The target is tRNA (cytidine(34)-2'-O)-methyltransferase from Alphaproteobacteria, an enzyme that methylates the ribose at the wobble position of certain tRNAs.

Target sequence: MTMNPTFEIVLFQPEIPPNTGNIIRLCANTGSRLHLIKPLGFDLSNKSLRRAGLDYKKNVEIIIHNNLKSFFEKNSQQNIYMFTKFGNTSYEKVNYKHGDFLLFGSESKGYTDEVFKIMKNRIKIFIPMLPNSRSINLANSVSICLFEAWRQNSFDYFKIMK

Starting binder, a nanobody (VHH): QVQLVESGGGLVQAGGSLRLSCAASGSISNIDAMGWYRQAPGKQRELVAAILNGTALIYADSVKGRFTLSRDNAKNTVYLQMNSLKPEDTAVYYCNVIIDDTYWGQGTQVTVSS

Modelled complex:
């Protein structure tokens, strides 16, 4: 993998270090870049987060944004899909392209009202579940959506390399 | 048990470049993380860039594309190449190394004039 990520994974105010650690490994294994929007429920001294860097084969790049505004100022011209249980489009019905941004909410609170205002005109995507189900774990939700996006792109990574 | 030697700071005009280095010595076994934080006057110390356990590269958004972190494992040294410097990059830059405990350098002043 080189400088062009397969997909851009964005975590809004993640709270649980093992979830973020698992997503770091997922990004390393798929050639995806990770964005963390502060505040985080943990810091970089957390051992679960540090252990995620044990992947010997590939570097993973992680970008930390001070707030949603900073993230959006640099990325507003990109395709950003917002994953929320309140979405109107099932995740598999989106036409994903390499380099698309997949935005996920925090484990306990999802998104703030400010996020919904900023993302007003973005497609809101959900993962189908049986009625009255609890939310799917954040790391699992990212895995489901990322691999569908990648499947649609034939698991291709040669076209990204420069 | 671990000593950190920082170098490379100074005064530079906007648009210029500097390269910071931090060499760790002493009783070093496995380095979990190495990187740089910075603190501007009146502000909290913030992460600039770090490498976790050799493979995860972390950047603050404000420096991504302008700063490059690299590591020389043979020398236990981390480098921060800072390009396209801006006045808002003015701060004391602190090396941070995590082995079992957290270790901090003494700080290196970087001043970017407009």
């Amino acid at each position: 993998m080189t400088m062009n990520p397969t997909f851009e994974i964005v975590l809004f105010q993640p709270e649980i270090p093992p979830n973020t650690g698992n997503i770091i490994r997922l990004c390393a294994n798929t050639g995806s870049r990770l964005h963390l929007i502060k505040p985080l429920g943990f810091d970089l001294s957390n051992k679960s987060l540090r252990r995620a860097g044990l992947d010997y084969k590939k570097n993973v790049e992680i970008i930390i944004h001070n707030n949603l505004k900073s993230f959006f100022e640099k990325n507003s011209q990109q395709n950003i899909y917002m994953f929320t249980k309140f979405g109107n489009t099932s995740y598999e019905k989106v036409n994903y392209k390499h380099g698309d941004f997949l935005l996920f909410g925090s484990e306990s609170k999802g998104y703030t009202d400010e996020v919904f205002k900023i993302m007003k005109n973005r497609i809101k995507i959900f993962i189908p579940m049986l009625p009255n189900s609890r939310s799917i774990n954040l790391a699992n939700s990212v895995s489901i959506c990322l691999f569908e996006a990648w499947r649609q792109n034939s698991f291709d990574y040669f076209k990204i390399m420069k | 048990q671990v000593q950190l030697v920082e170098s490379g700071g100074g005064l530079v005009q906007a648009g210029g470049s500097l390269r910071l280095s931090c060499a760790a010595s002493g009783s070093i076994s496995n380095i979990d993380a190495m990187g740089w934080y910075r603190q501007a006057p009146g502000k909290q110390r913030e992460l600039v860039a770090a490498i976790l356990n050799g493979t995860a590269l972390i950047y603050a958004d404000s420096v991504k594309g302008r700063f490059t972190l690299s590591r020389d494992n043979a020398k236990n040294t981390v480098y921060l190449q800072m390009n396209s410097l801006k006045p808002e990059d003015t701060a004391v830059y602190y090396c941070n190394v995590i082995i079992d405990d957290t270790y901090w350098g003494q700080g290196t002043q970087v001043t970017v004039s407009s």

Residues are numbered sequentially along each chain, not by an antibody scheme. The site on the target combines a strand running from Val60 to His65, hydrophobic residues such as Leu44 and Leu49, and a basic helix carrying Lys47, Arg50 and Arg51. Binder residues Thr55, Leu57 and Tyr59 in CDR2, with framework Asp61, form backbone hydrogen bonds to the strand.

All structures and binding changes here come from computational prediction, not from measurement. Each variant is made from, and compared with, the best design so far, called the reference.

## Variant 1: Leu52His and Gly54Met

Both replacements fall in CDR2, where Leu52 grazes target Leu49, Arg50 and Gly53, and Gly54 lightly touches target Asn59. The result is a large predicted loss, and the pair is dropped. No reliable bound structure emerges. A polar ring at 52 or lost glycine flexibility at 54 could be responsible, but the two cannot be separated.

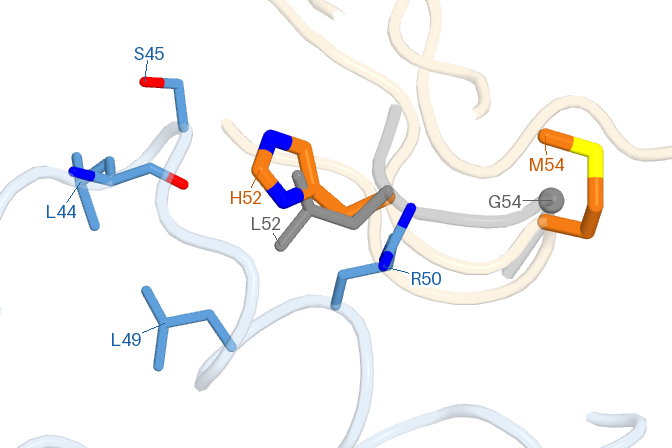
Leu52His and Gly54Met near target Leu44, Leu49 and Arg50, with old side chains in gray, new ones in orange and target residues in blue. These views use one predicted model apiece and draw its polar contacts as dashes; the text follows the consensus of the predictions, so the two can differ.

## Variant 2: Leu52Phe

Leu52, in marginal contact with target Leu49, Arg50 and Gly53, now changes alone. Predicted affinity decreases, so leucine stays. The phenylalanine does rest against target Arg50, but a rigid ring may fit poorly beside this helix.

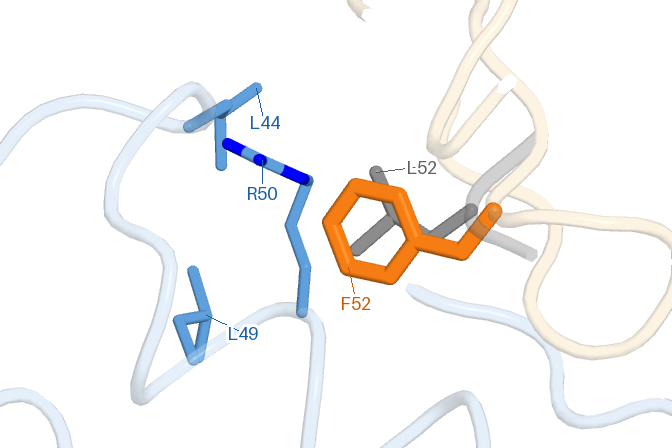
Leu52Phe with target Leu44, Leu49 and Arg50.

## Variant 3: Asp32Glu

In CDR1, Asp32 lies against target Arg50 and forms a salt bridge with it. The glutamate variant is predicted to bind more tightly and becomes the reference. Glu32 keeps both interactions and adds a salt bridge to target Arg51. Its extra methylene probably lets one carboxylate reach both arginines.

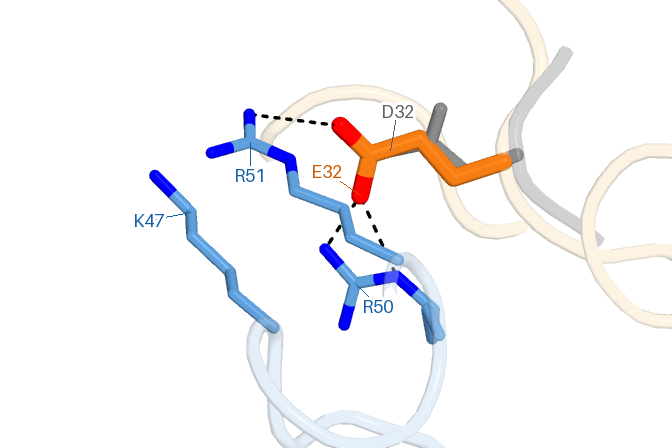
Asp32Glu with target Lys47, Arg50 and Arg51.

## Variant 4: Ser29Asp and Leu52Glu

Ser29 in CDR1 has no persistent target contact, while Leu52 in this reference brushes target Leu44, Arg50 and Leu54. Predicted affinity decreases sharply, and neither replacement is kept. The binder cannot be placed with confidence. One plausible cost is putting a charge at 52 near the target's leucines, though this variant does not isolate it.

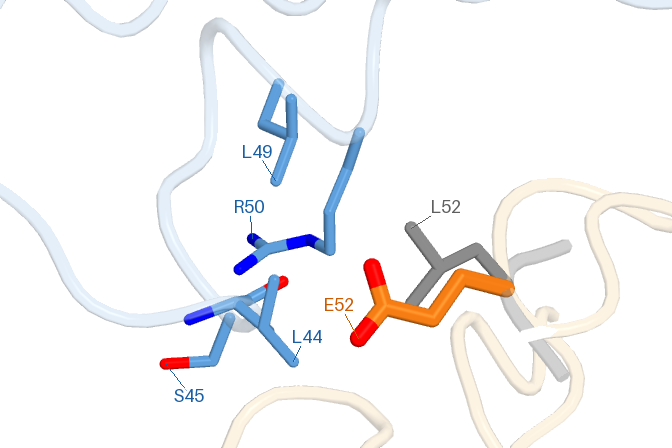
Leu52Glu with target Leu44, Ser45, Leu49 and Arg50.

## Variant 5: Leu57Phe

Leu57 in CDR2 pairs through its backbone with target Val60 and Ile62. Phenylalanine brings a predicted gain and joins Glu32 in the reference. The hydrogen bonds persist, Phe57 packs against target Asn59, and binder Lys64 regains packing with target Glu61. The broad ring likely adds contact surface without disturbing the strand pairing.

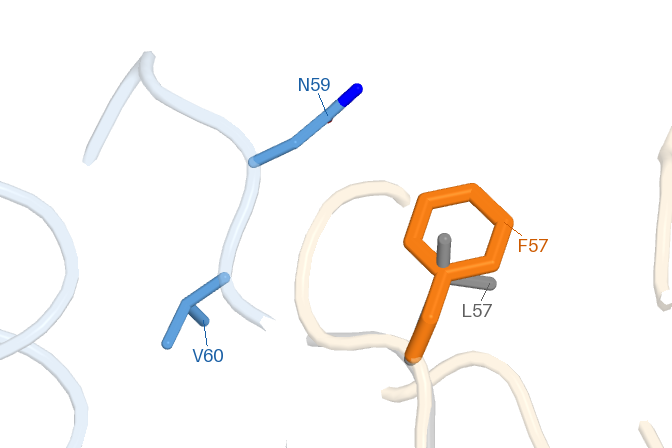
Leu57Phe with target Asn59 and Val60.

## Variant 6: Ile58Arg and Ile98Leu

Ile58 in CDR2 sits against target Leu44, Ile62 and Ile64, and Ile98 in CDR3 meets the same Leu44. Together the replacements are predicted to be very harmful, and the reference stands. There is no dependable model of the complex. Burying arginine in a hydrophobic patch is a likely cause, although the change at 98 may contribute.

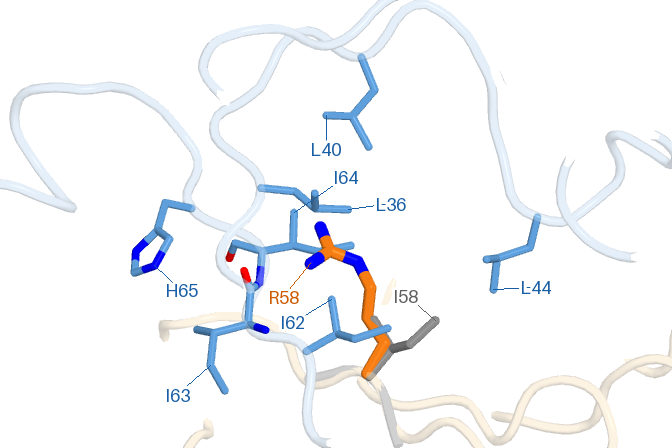
Ile58Arg, laid onto the earlier design's pose, with target Leu44, Ile62 and Ile64.

## Variant 7: Ala56Thr

The binder's Ala56, in CDR2, touches the target's Tyr56. With threonine there, the design is predicted to bind more weakly, so alanine remains. Thr56 contacts target Val60 and Ile62 instead, and binder Leu52 picks up target Leu49. The hydroxyl may be poorly satisfied among these nonpolar neighbours.

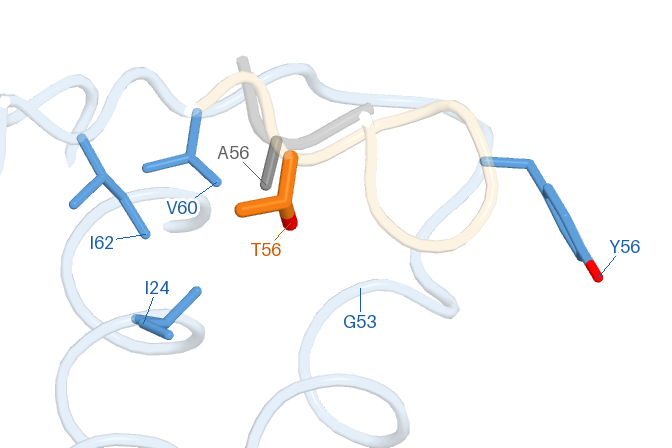
Ala56Thr with target Tyr56, Val60 and Ile62.

## Variant 8: Asn53Leu

Asn53 in CDR2 makes a hydrogen bond to the backbone of target Arg50. Leucine leaves predicted affinity about the same and is not adopted. It lies against target Leu54, while binder Ile98 gains contact with target Arg50. The new packing may roughly repay the lost hydrogen bond.

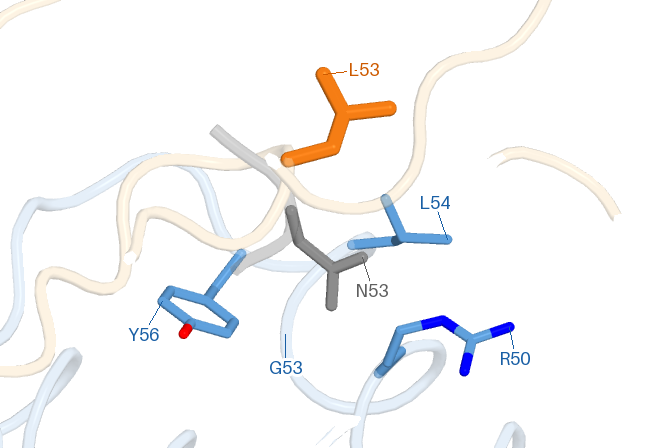
Asn53Leu with target Arg50, Gly53, Leu54 and Tyr56.

## Variant 9: Thr55Leu and Phe57Val

Both binder positions pair with the target strand; Thr55 also touches target Tyr56, and Phe57 target Asn59. The combination gives a predicted loss and is set aside.

The backbone pairing survives, but Val57 lacks the Asn59 contact, and Leu55 shifts to target Ile24, Arg50 and Gly53. Binder Ala56 gains target Val60 and Ile62, while binder Leu52 and Asn53 lose their hold on target Arg50. The missing ring, the rearranged loop contacts or both could account for the result.

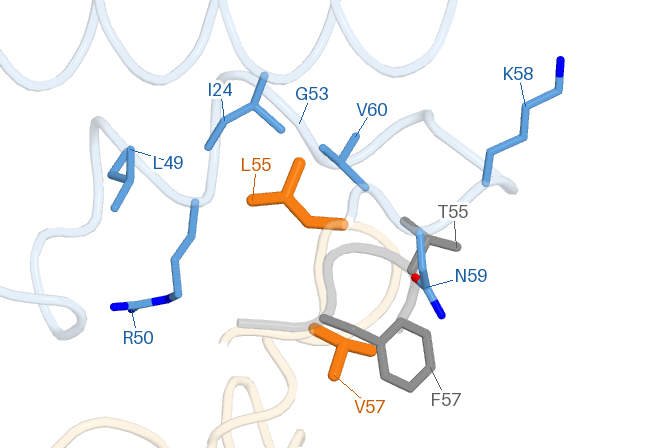
Thr55Leu and Phe57Val with target Ile24, Arg50, Gly53, Asn59 and Val60.

## Variant 10: Ala56Leu

Leucine replaces the small Ala56 that rests on target Tyr56. A large predicted loss follows, leaving the reference as it is. Leu56 reaches target Ile24, Gly53, Val60 and Ile62; binder Thr55 adds a hydrogen bond to the backbone of target Gly53, and binder Tyr59 meets target Glu61. These added contacts do not explain the loss, though leucine's particular shape may be hard to accommodate.

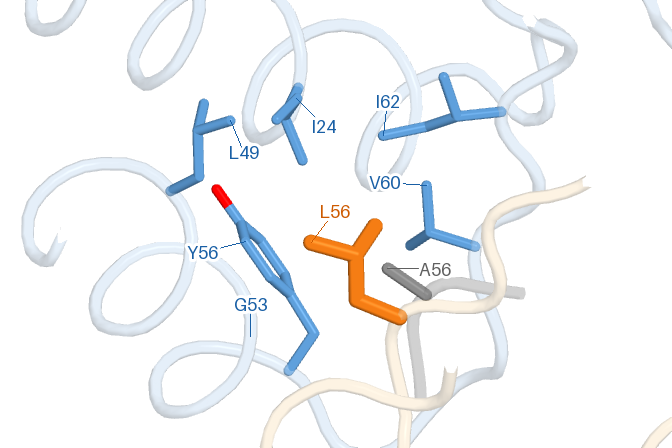
Ala56Leu with target Ile24, Gly53, Tyr56, Val60 and Ile62.

## Variant 11: Thr55Ile

Thr55 leans on target Tyr56 and pairs with the backbone of target Val60. Isoleucine is predicted to be harmful and is not carried forward. It retains both interactions and adds target Gly53, while binder Ile98 gains target Arg50. The longer side chain may crowd the target loop.

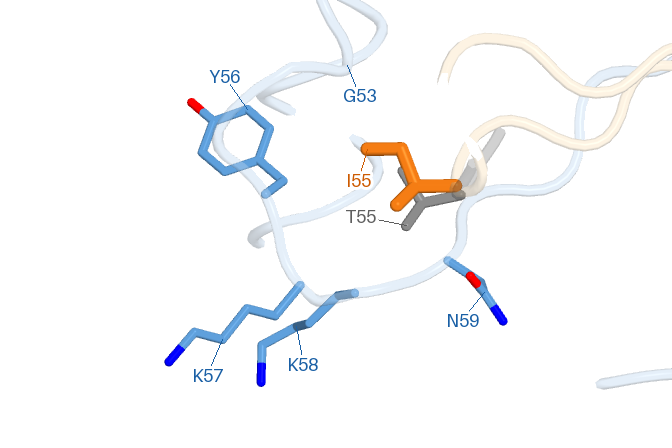
Thr55Ile with target Gly53, Tyr56 and Lys58.

## Variant 12: Ile58Tyr

An aromatic residue replaces Ile58 at the patch formed by target Leu44, Ile62 and Ile64. This variant is predicted to bind far more weakly, and isoleucine stays. Tyr58 keeps the first two contacts but loses target Ile64; binder Ile98 gains target Arg50. The patch appears to suit a compact aliphatic group better than a long ring with a polar tip.

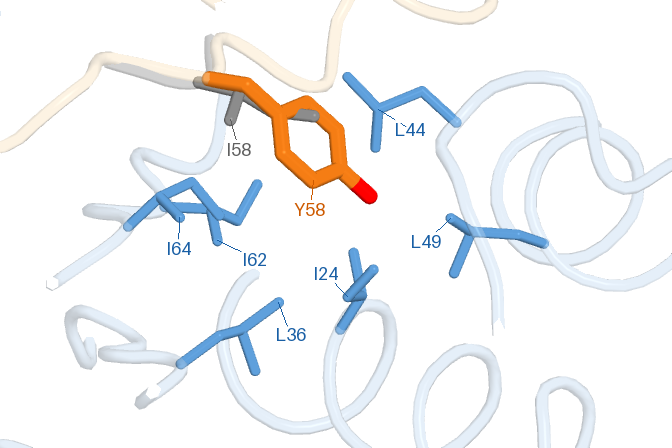
Ile58Tyr with target Leu44, Ile62 and Ile64.

## Variant 13: Tyr59Phe

Tyr59 in CDR2 forms backbone hydrogen bonds with target Ile62 and Ile64. Removing its hydroxyl is predicted to be harmless but no improvement, so the reference keeps tyrosine. Phe59 makes the same bonds, suggesting that the hydroxyl contributes little.

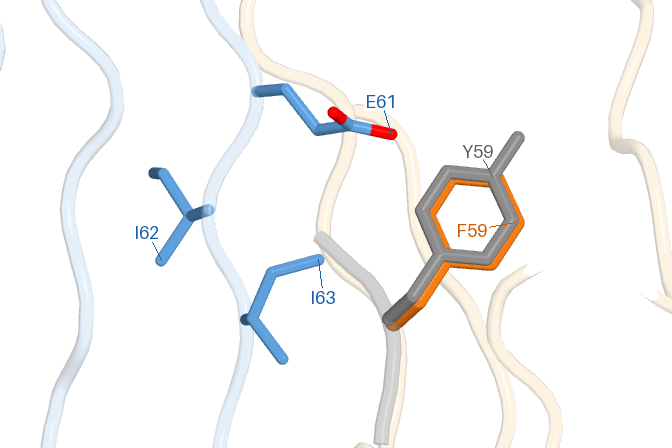
Tyr59Phe with target Glu61, Ile62 and Ile63.

## Variant 14: Thr55Val

Thr55, in contact with target Tyr56 and the Val60 backbone, exchanges its hydroxyl for a methyl. Predicted affinity is essentially unchanged, and threonine is retained. Val55 preserves both interactions, and binder Leu52 gains target Leu44. Set beside the isoleucine result, this suggests that size matters more than polarity here.

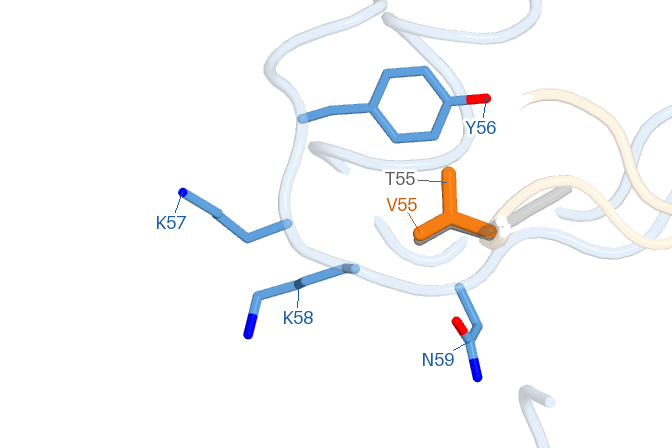
Thr55Val with target Tyr56, Lys57, Lys58 and Asn59.

## Variant 15: Ala56Ile

Ala56, whose packing partner is target Tyr56, becomes isoleucine. There is no clear predicted gain or loss, and the reference holds.

Ile56 contacts target Ile24, Ala52, Gly53, Val60 and Ile62. Binder Thr55 trades target Tyr56 for a hydrogen bond to the Gly53 backbone, and binder Leu52 and Asn53 gain target Leu49 and Gly53, respectively. Isoleucine lacks threonine's hydroxyl and branches earlier than leucine, which may be why it is tolerated, but the contacts do not settle this.

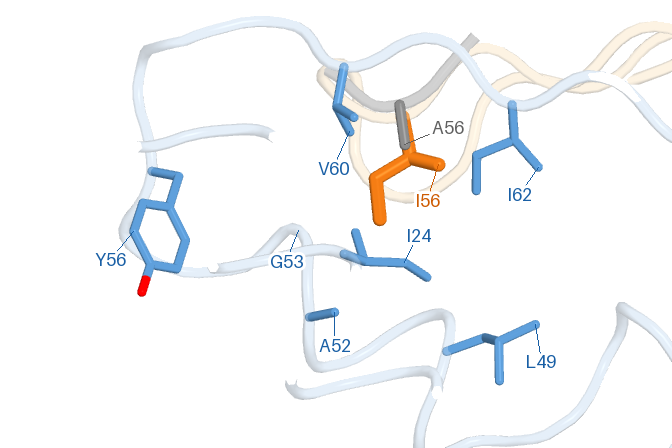
Ala56Ile with target Ile24, Ala52, Gly53, Val60 and Ile62.

## Variant 16: Ser29Asp and Leu52Met

Ser29 makes no lasting contact with the target, and Leu52 in the current reference lies against target Arg50. Predicted affinity increases, and both replacements enter the reference.

Met52 packs against target Leu49 as well as Arg50, whereas Asp29 still has no steady partner. Binder Asp100 in CDR3 forms salt bridges with target Lys47 and Arg51, binder Ile98 gains target Arg50, and binder Leu47 loses target Leu44. Flexible methionine may conform to the helix, and the added negative charge may complement it from a distance. Neither replacement can be credited alone.

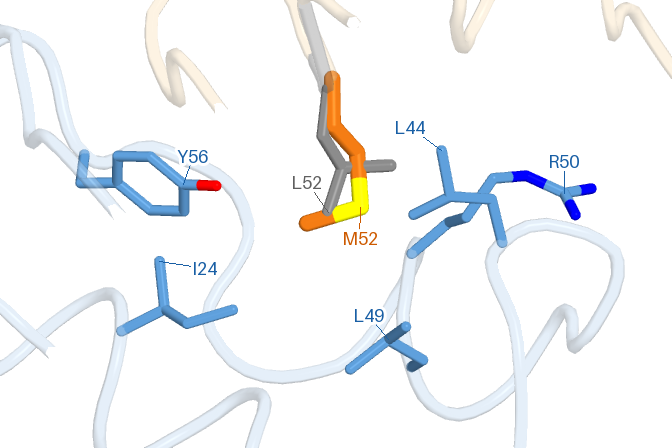
Leu52Met with target Leu44, Leu49 and Arg50.

## Variant 17: Met52Trp

Tryptophan replaces the Met52 that spans target Leu49 and Arg50. The outcome is a predicted loss, so methionine stays. Trp52 keeps both partners and adds target Leu44, and binder Tyr59 gains target Glu61. However, binder Glu32, Ile58 and Asp61 lose packing with target Arg50, Leu44 and Ile63, respectively. The bulky ring seems to make room at the expense of the wider interface.

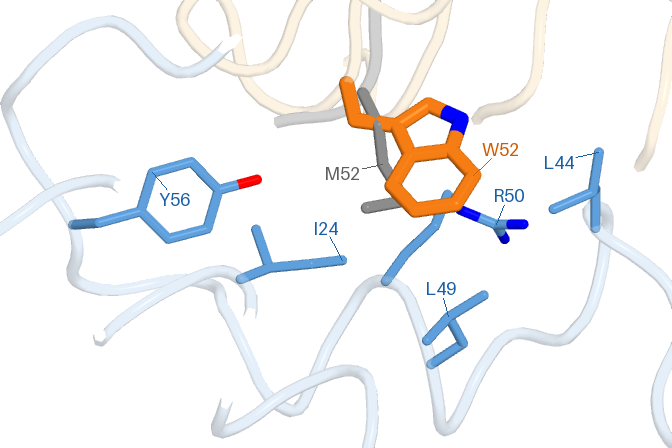
Met52Trp with target Leu44, Leu49 and Arg50.

## The final design

The best design is variant 16, carrying Ser29Asp, Asp32Glu, Leu52Met and Leu57Phe. It is predicted to bind far more tightly than the starting nanobody, and its interface is modelled with confidence.

Final sequence: QVQLVESGGGLVQAGGSLRLSCAASGSIDNIEAMGWYRQAPGKQRELVAAIMNGTAFIYADSVKGRFTLSRDNAKNTVYLQMNSLKPEDTAVYYCNVIIDDTYWGQGTQVTVSS

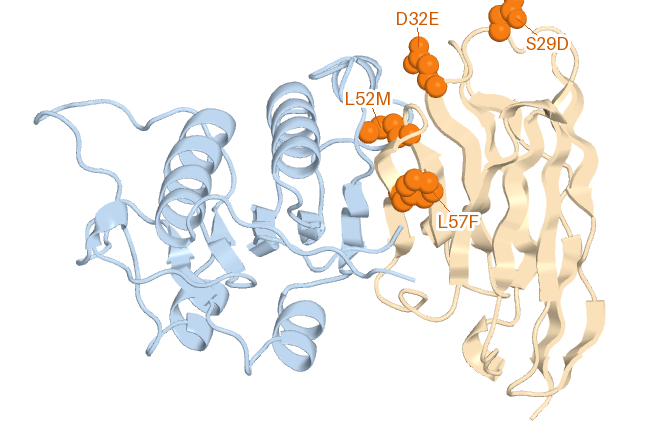
The whole final complex, with the target in pale blue, the binder in pale orange and side chains that differ from the start as orange spheres.

## What this target wants from a binder

The predictions favor a binder that pairs with the target strand through the backbones of positions 55, 57, 59 and 61. Along that stretch, they prefer a small branched residue at 55 (threonine or valine), phenylalanine at 57, and isoleucine at 58 against target Leu44, Ile62 and Ile64. Alanine or isoleucine serves at 56, and tyrosine or phenylalanine at 59. Binder Asp61 and Lys64, neither of them varied, add salt bridges to target Lys74 and Glu61.

At the basic helix, the predictions favor acidic side chains with enough reach: binder Glu32 for target Arg50 and Arg51, and binder Asp100 for target Lys47 and Arg51. They also favor a flexible, nonpolar methionine at 52, tested only together with aspartate at 29, and accept asparagine or leucine at 53.

They disfavor aromatic rings at 52 and 58, larger side chains at 55, and threonine or leucine at 56. Charged residues at 52 and 58 also look unfavorable, though that evidence comes from paired replacements. Additional contacts alone do not ensure a predicted gain at this site.